The binder covers one face of a long helix in a Bacillales transposase and reaches across to a loop near the target's N-terminus. The surface mixes hydrophobic side chains with charged and polar ones.

Target: MEFIKKGRKRILSFEQKCTIVKEVLEENRPKTDIATEHQIHVNSITNWIRIYKEKGVEGLRPFVKTPKVPRDQLRDELKRLQEIEKKYNEQLTEIEILKKFQAFLKEKENKRHTKR

Starting binder: SKQAEKKIAKLLDAIADARQEFIQIVKDVDEVNENDLDNEELYNIIQTLKKIAKKIDKLQKKLEKVIAAQ

Predicted complex (target, then binder):
């Protein structure tokens, strides 16, 4: 499953890192091209290749440079952000209504000018 | 003023776009099991969502200032 959407190019999954390493080592793709495509530093790719050669695929699993924040803390933060998402859904509808109302007022104003 | 109306419309569009991006990322996380995300991935997603929320707050404050100046 591709979790990371097009346009969020700084978040790379374990599977994407494995794919990038294979592209360099098996397909001889230039690291600079891959770095540009994913908007990451070439040094990241170099480090992943070094880790792969030393530890295999298992070296690329989540432990690499994982922040020292406990998983429970991350879960709590995600829950708070999910509450904010619910608020944004309500507000997005409000913005759409305001835009439609503004368009209605402008159309009404234009009709007065046209009937002249 | 017409310049203020254009600025308000642009700010509303920017706010809507940023909120939609936030909503889409949360939906993507909900579609996967949280336990299938590694810690690095979850941390980065959280930091991205926080950055978008800060952007939204800044845009809302700009909107409030433009409206108050009318």
């Amino acid at each position: 499953m591709e979790f990371i959407k097009k346009g969020r190019k700084r978040i790379l999954s374990f599977e994407q890192k494995c794919t990038i390493v294979k592209e360099v080592l098996e397909e001889n793709r230039p690291k600079t091209d891959i770095a540009t495509e994913h908007q990451i530093h070439v040094n990241s790719i170099t480090n992943w290749i070094r880790i792969y050669k030393e530890k295999g695929v298992e070296g690329l699993r989540p432990f690499v440079k994982t922040p020292k924040v406990p998983r429970d803390q991350l879960r709590d933060e995600l829950k708070r952000l999910q509450e904010i998402e619910k608020k944004y859904n309500e507000q997005l509808t409000e913005i759409e209504i305001l835009k439609k109302f503004q368009a209605f007022l402008k159309e009404k104003e234009n009709k007065r000018h046209t009937k002249r | 003023s017409k310049q203020a109306e254009k600025k308000i419309a642009k700010l509303l569009d920017a706010i809507a776009d940023a909120r939609q991006e936030f909503i889409q990322i949360v939906k993507d996380v909900d579609e996967v099991n949280e336990n299938d995300l590694d810690n690095e991935e979850l941390y980065n997603i959280i930091q991205t969502l926080k950055k978008i929320a800060k952007k939204i707050d800044k845009l809302q404050k700009k909107l409030e200032k433009v409206i108050a100046a009318q």

The binder's two helices lie along target residues R71 to K99, and also touch the target's R8 and I11. All structures and binding changes here are computed by a model, not measured. Each variant is compared with the template, the best design so far, and edits always refer to the binder.

## Variant 1: R19K/F22W/E34P

Binder R19 hydrogen-bonds to target Q91, F22 rests against target L81, I84, E85 and Y88, and loop residue E34 pairs with target R75. The edits are predicted to destabilize the complex greatly. No reliable pose emerges, so crowding by tryptophan and a lost salt bridge are only possible causes.

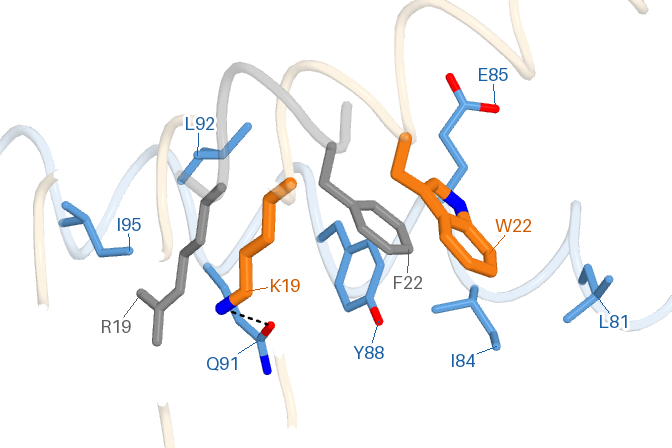
R19K and F22W near target L81, Y88 and Q91, with old side chains gray, new ones orange and target residues blue. Here and below, any dashes link polar atoms that lie close in one sampled model; the description keeps to bonds found in a majority of the models.

## Variant 2: N39E/E40V/I45K

N39 hydrogen-bonds to target R71, E40 grazes target P62 and T66, and I45 contacts target I11. This variant is inferior by the score. V40 meets target V64 and T66, but E39 loses the hydrogen bond and K45 finds no lasting partner. Those losses may outweigh the gain.

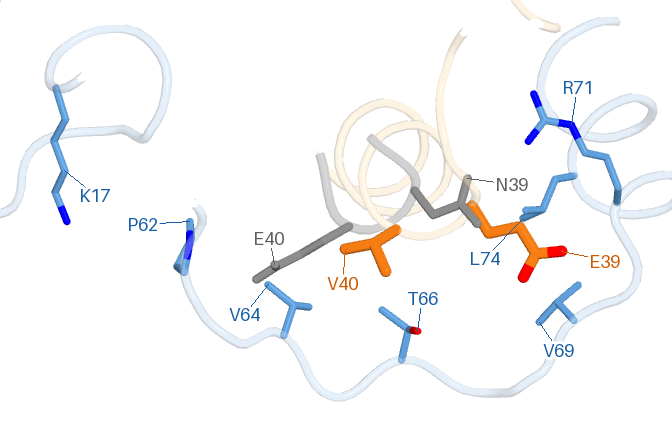
N39E and E40V beside target V64, T66 and R71.

## Variant 3: Y43M/T48F/I56F

Y43 lies against target P67, V69 and L74, I56 meets target Y88, and T48 has no regular partner. The model finds binding much less likely. It cannot place the binder with confidence, leaving the cause unresolved.

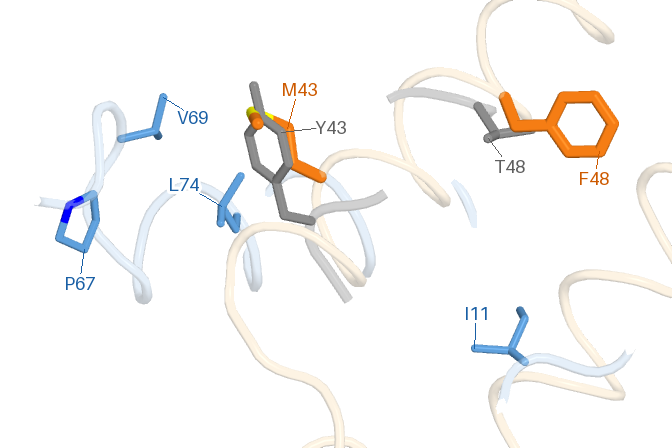
Y43M and T48F with target I11, P67, V69 and L74.

## Variant 4: E5Q/N39D/N44L

Of the three old residues, only N39 holds the target, through R71. Predicted affinity is essentially unchanged, and the template stays. D39 forms a salt bridge with R71, L44 reaches target P62 and V64, and the backbone of Q5 bonds to target Q102. Binder K50, however, now sits near the like-charged target R80, which may offset these additions.

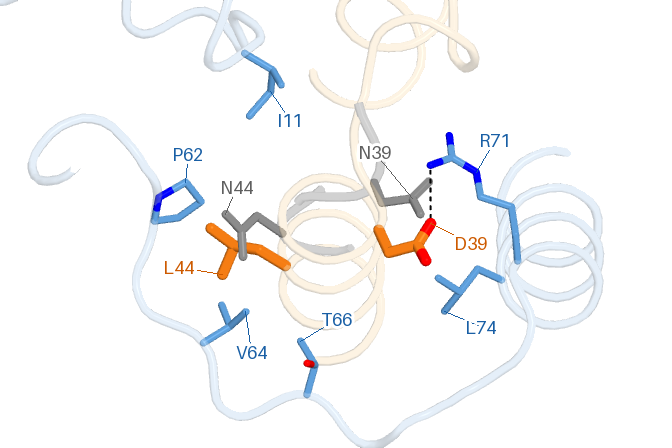
N39D and N44L near target P62, V64, R71 and L74.

## Variant 5: I23F/E34Q/L49M

I23 nestles among target E85, Y88, N89 and L92, E34 pairs with R75, and L49 touches target L81. These edits are expected to reduce affinity sharply. F23 keeps only E85 and Y88, neutral Q34 cannot form the salt bridge, and the binder shifts, losing contacts with target I95 and K99. The ring may fit poorly where isoleucine sat.

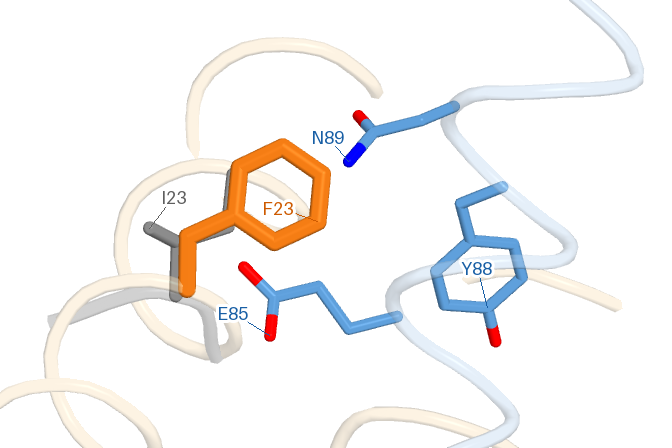
I23F with target E85, Y88 and N89, the old binder laid onto the new pose.

## Variant 6: D28E/L37F/Y43V

D28 pairs with target R8, the backbone of L37 bonds to R71, and Y43 covers P67, V69 and L74. By the model, this variant is less likely to bind. Both polar links survive, but V43 reaches only L74, the pose moves, and binder I45 leaves target I11. The shift could matter more than any one side chain.

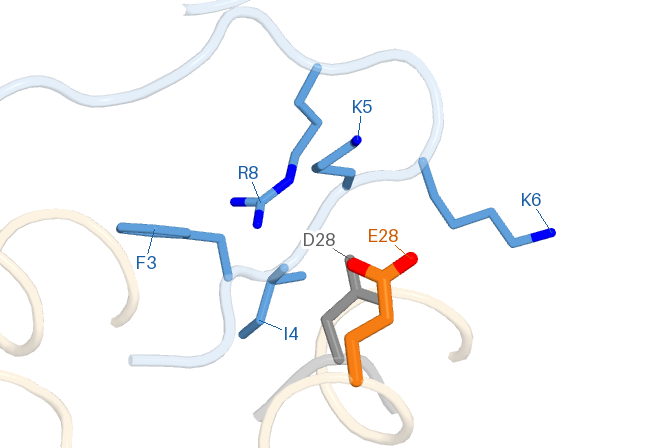
D28E beside target F3, I4, K5, K6 and R8.

## Variant 7: E34A/L49F/A53M

E34 holds target R71 and R75, L49 contacts L81, and A53 just brushes Y88. The variant is far inferior by the score and has no dependable pose. Alanine cannot pair with R75, and the two larger side chains might crowd the interface.

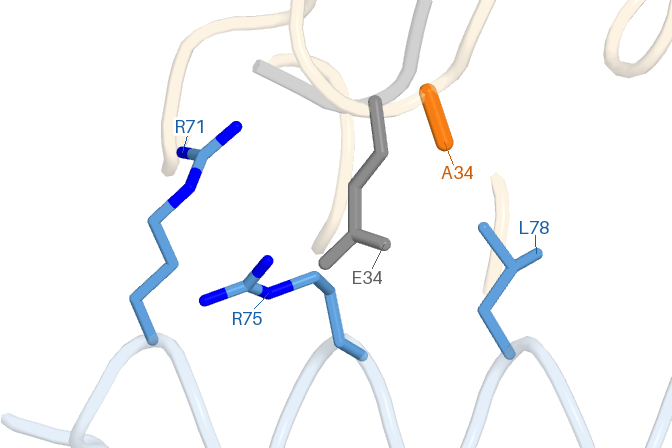
E34A with target R71, R75 and L78.

## Variant 8: F22L/D38R/K51V

F22 spans target L81, I84, E85 and Y88, while D38 skims P62 and R71 and K51 has no steady partner. A large destabilization of the complex is predicted. L22 retains E85 and Y88 but loses L81 and I84, suggesting that leucine underfills this patch. R38 also brings positive charge near target R71.

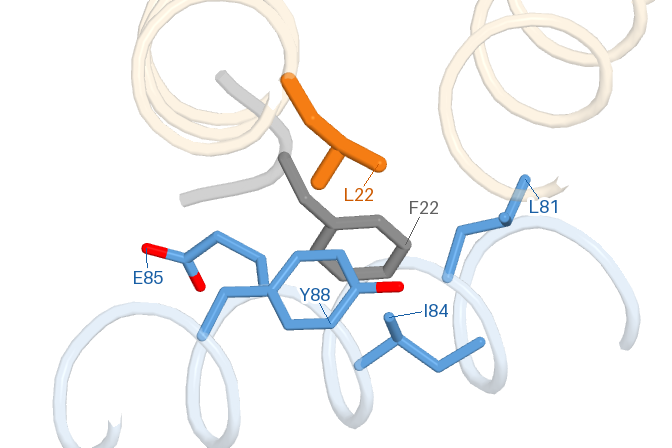
F22L against target L81, I84, E85 and Y88.

## Variant 9: F22V/E40W/Q60Y

F22 occupies the patch between target L81 and Y88, whereas E40 hardly touches the target and Q60 makes no lasting contact. Expected affinity falls steeply, and the binder's placement is uncertain. Valine would cover even less than leucine, although the two new aromatic residues could contribute.

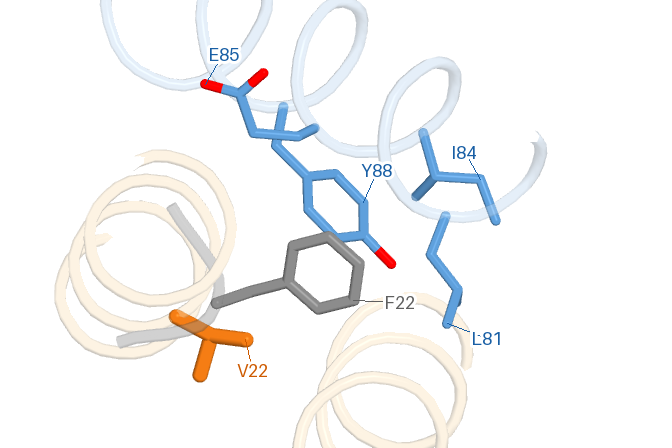
F22V with target L81, I84, E85 and Y88, the variant laid onto the earlier design's pose.

## Variant 10: F22L/Q24R/L42V

Alongside F22 on its patch, L42 rests on target R71 and L74, and Q24 has no stable contact. Binding becomes much less likely in the model, which yields no trustworthy pose. Every replacement of F22 so far accompanies a large loss, which points to a need for phenylalanine without isolating it.

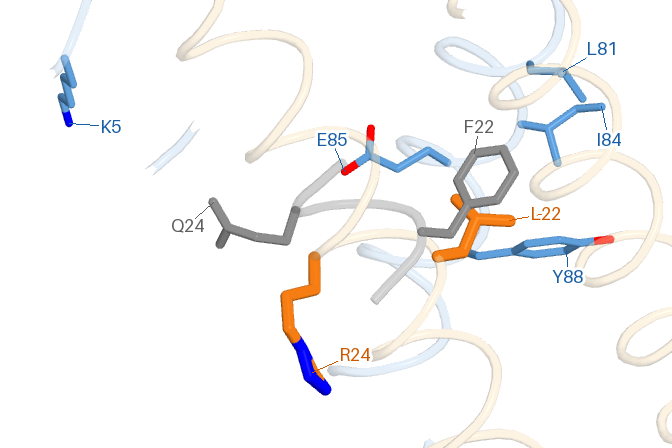
F22L and Q24R with target K5, L81, I84, E85 and Y88.

## Variant 11: I23H/N35W/I45Y

I23 sits among target E85, Y88, N89 and L92, N35 grazes R71, and I45 meets I11. The edits are predicted to destabilize the complex. H23 hydrogen-bonds to E85 but gives up the packing, Y45 leaves I11, and W35 finds no partner. The pose shifts too, and one new hydrogen bond seems a poor trade for the lost hydrophobic contact.

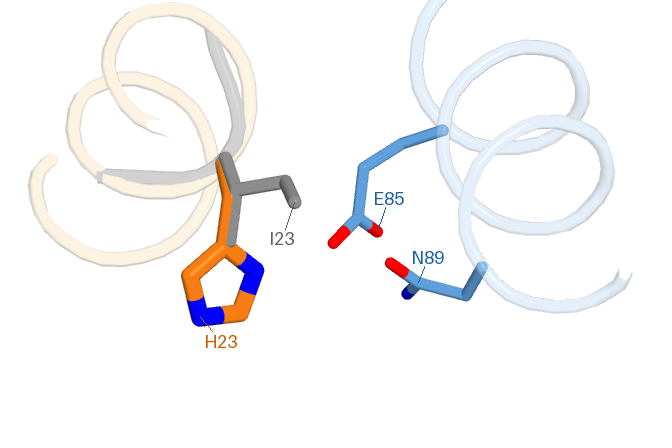
I23H with target E85 and N89, the old binder laid onto the new pose.

## Variant 12: R19Q/Q24G/V32I

R19 touches target Y88 and I95 and bonds to Q91, while neither Q24 nor V32 engages the target steadily. This variant is superior by the score and becomes the template, carrying all three edits forward.

Q19 keeps the Q91 bond and lies against Y88 and L92. The backbone of G24 bonds to target R8, I32 meets target I11, L12 and S13, and binder Q20 gains target F3, K5 and L92. A broader hold on the N-terminal loop plausibly outweighs the contacts lost at I95 and L78.

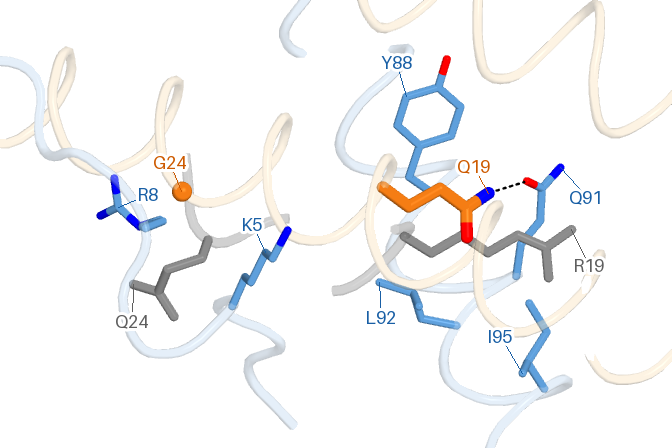
R19Q and Q24G with target K5, R8, Y88, Q91 and L92.

## Variant 13: I23N/E34K/L42R

In the new template, I23 contacts target E85, Y88 and N89, E34 pairs with R75, and L42 touches L74. The edits are expected to reduce affinity. N23 bonds to N89 but loses Y88, K34 forfeits the salt bridge, and R42 sits close to target R71. Added positive charge probably suits this arginine-rich stretch poorly.

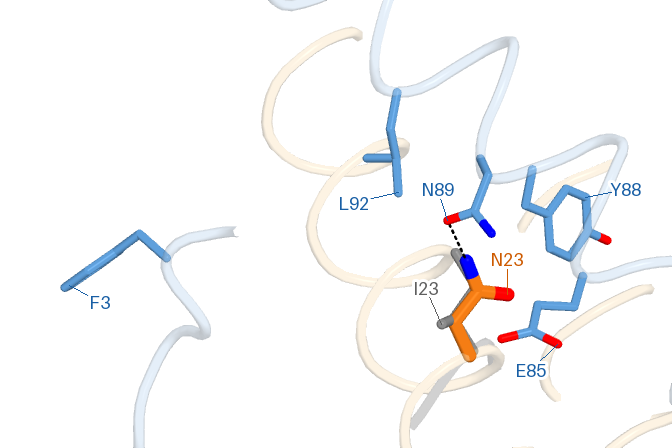
I23N among target E85, Y88, N89 and L92.

## Variant 14: L12D/D28E/Y43G

Binder L12 touches target I95, D28 now engages R8, R10 and I11, and Y43 covers T66, P67, V69 and L74. The score is about level, so the template is kept. E28 preserves both salt bridges, while D12 and G43 give up nearly all their packing. New contacts at target P62, P67 and L78 may compensate, and tyrosine appears dispensable here.

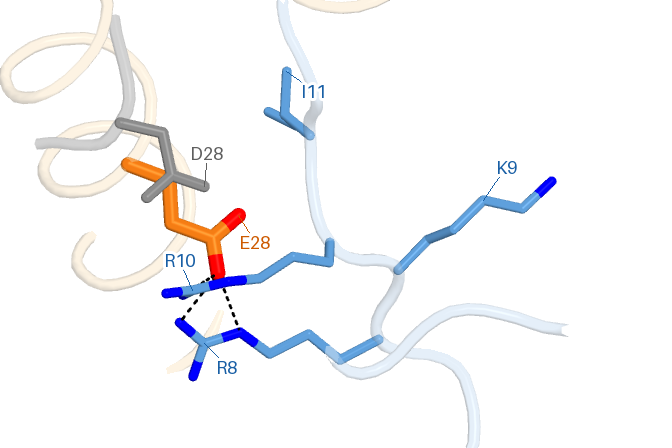
D28E next to target R8, K9, R10 and I11.

## Variant 15: Q20S/E21A/E41D

Q20 touches target F3, K5 and L92, E41 bonds to the backbone of target F14, and E21 has no regular partner. The model finds binding about as likely as before, and the template stands. The shorter S20 and D41 barely reach the target, and binder G24 and D28 lose their links to R8. The contacts do not explain why this costs so little.

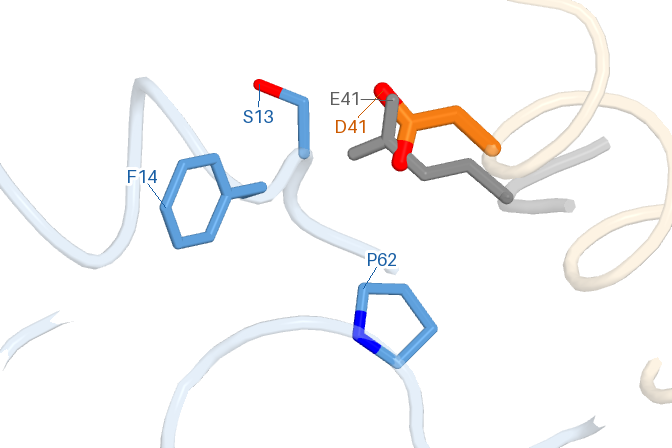
E41D near target S13, F14 and P62.

## Variant 16: K7E/Q19Y/I32V

K7 makes no steady contact, Q19 bonds to target Q91 beside Y88 and L92, and I32 rests on the N-terminal loop. Predicted stability hardly moves, so the edits are not kept. Y19 retains the bond and extends to I95, while V32 lets go of the loop. The gain and loss may cancel.

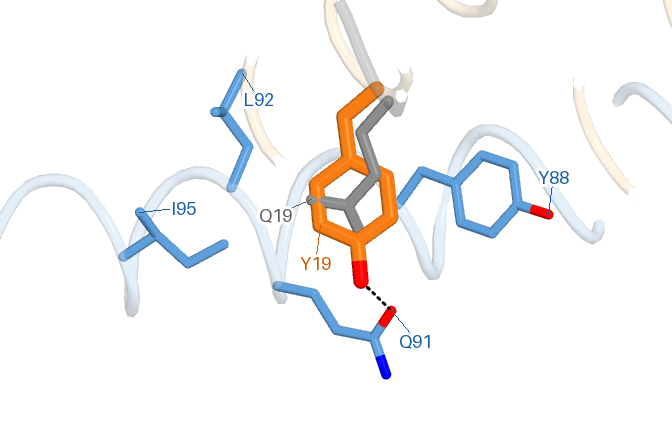
Q19Y with target Y88, Q91, L92 and I95.

## Variant 17: D36N/N39D/E40G

N39 bonds to target R71 and touches L74, E40 skims P62, V64 and T66, and D36 has no lasting partner. The edits are predicted to stabilize the complex, and all three pass into a new template. D39 forms a salt bridge with R71, while N36 and G40 only brush the target. The charge pair is a plausible contributor, but variant 4 had it without a net gain, so the accompanying edits probably matter.

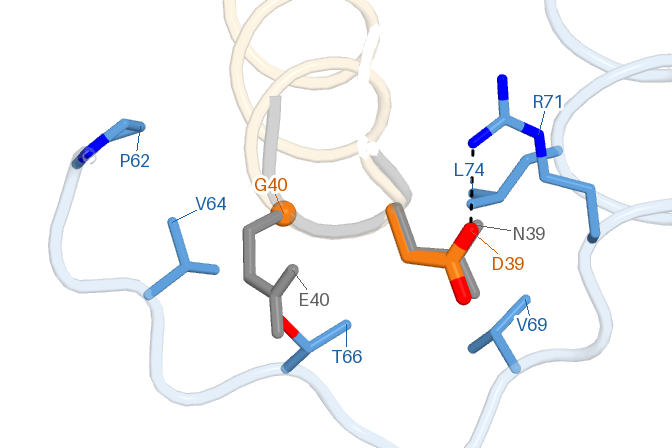
N39D and E40G near target V64, T66, R71 and L74.

## Variant 18: A16M/D17N/I32Q

A16 and D17 lightly touch target L92 and K5, respectively, and I32 lies against target I11, L12 and S13. The model rates this variant much less likely to bind. M16 gains packing on L92 and I95, while Q32 trades its packing for a bond to the backbone of I11. Since valine was tolerated at 32 in variant 16, lost packing alone seems insufficient, and a polar group there or the bulk of M16 may be responsible.

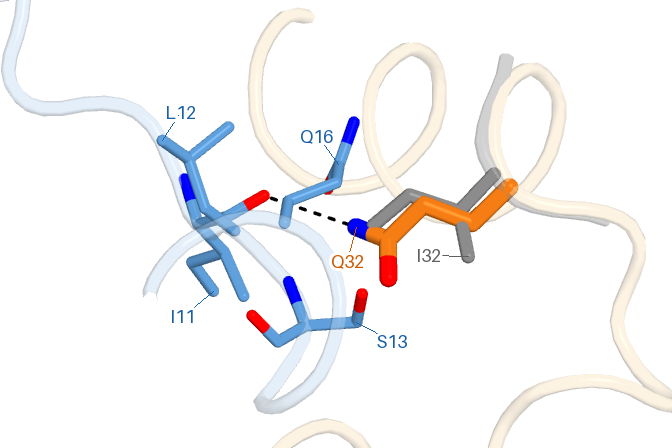
I32Q beside target I11, L12, S13 and Q16.

## What the target asks of a binder

The best design is variant 17, which carries R19Q/Q24G/V32I/D36N/N39D/E40G. It is far superior to the start by the score, and its interface is predicted with confidence.

Final binder: SKQAEKKIAKLLDAIADAQQEFIGIVKDVDEINENNLDDGELYNIIQTLKKIAKKIDKLQKKLEKVIAAQ

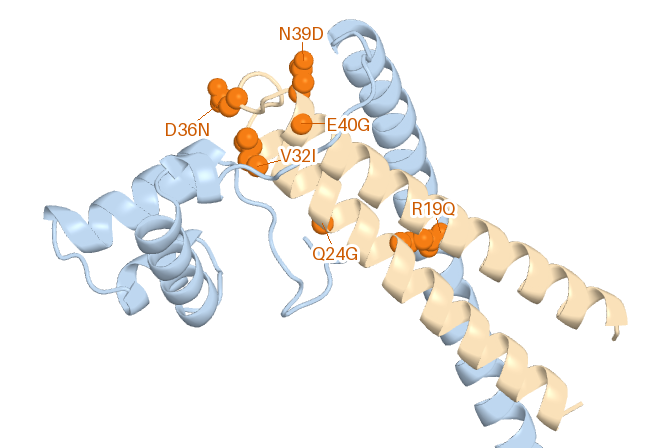
The final complex, with the target pale blue, the binder pale orange and side chains that differ from the start as orange spheres.

Edits always came in groups, so preferences at single positions are inferences. Along the target's long helix, the predictions favor phenylalanine at binder position 22 and isoleucine at 23, covering the surface from L81 to N89. They also favor keeping aliphatic residues at 42 and 49, against target L74 and L81, and a hydrogen-bonding side chain at 19 for target Q91.

Near the target's arginines, the predictions favor acids: E34 for R75, D39 for R71, and aspartate or glutamate at 28 for R8 and R10. Beside target I11, they favor hydrophobic residues at 32 and 45, with glycine at 24 bonding to R8 through its backbone. Binder positions 12, 20, 41 and 43 can lose contacts at little predicted cost in some combinations.

The predictions argue against resizing F22, putting rings or polar groups at 23, removing the acid at 34, and placing positive charge near target R71 and R75.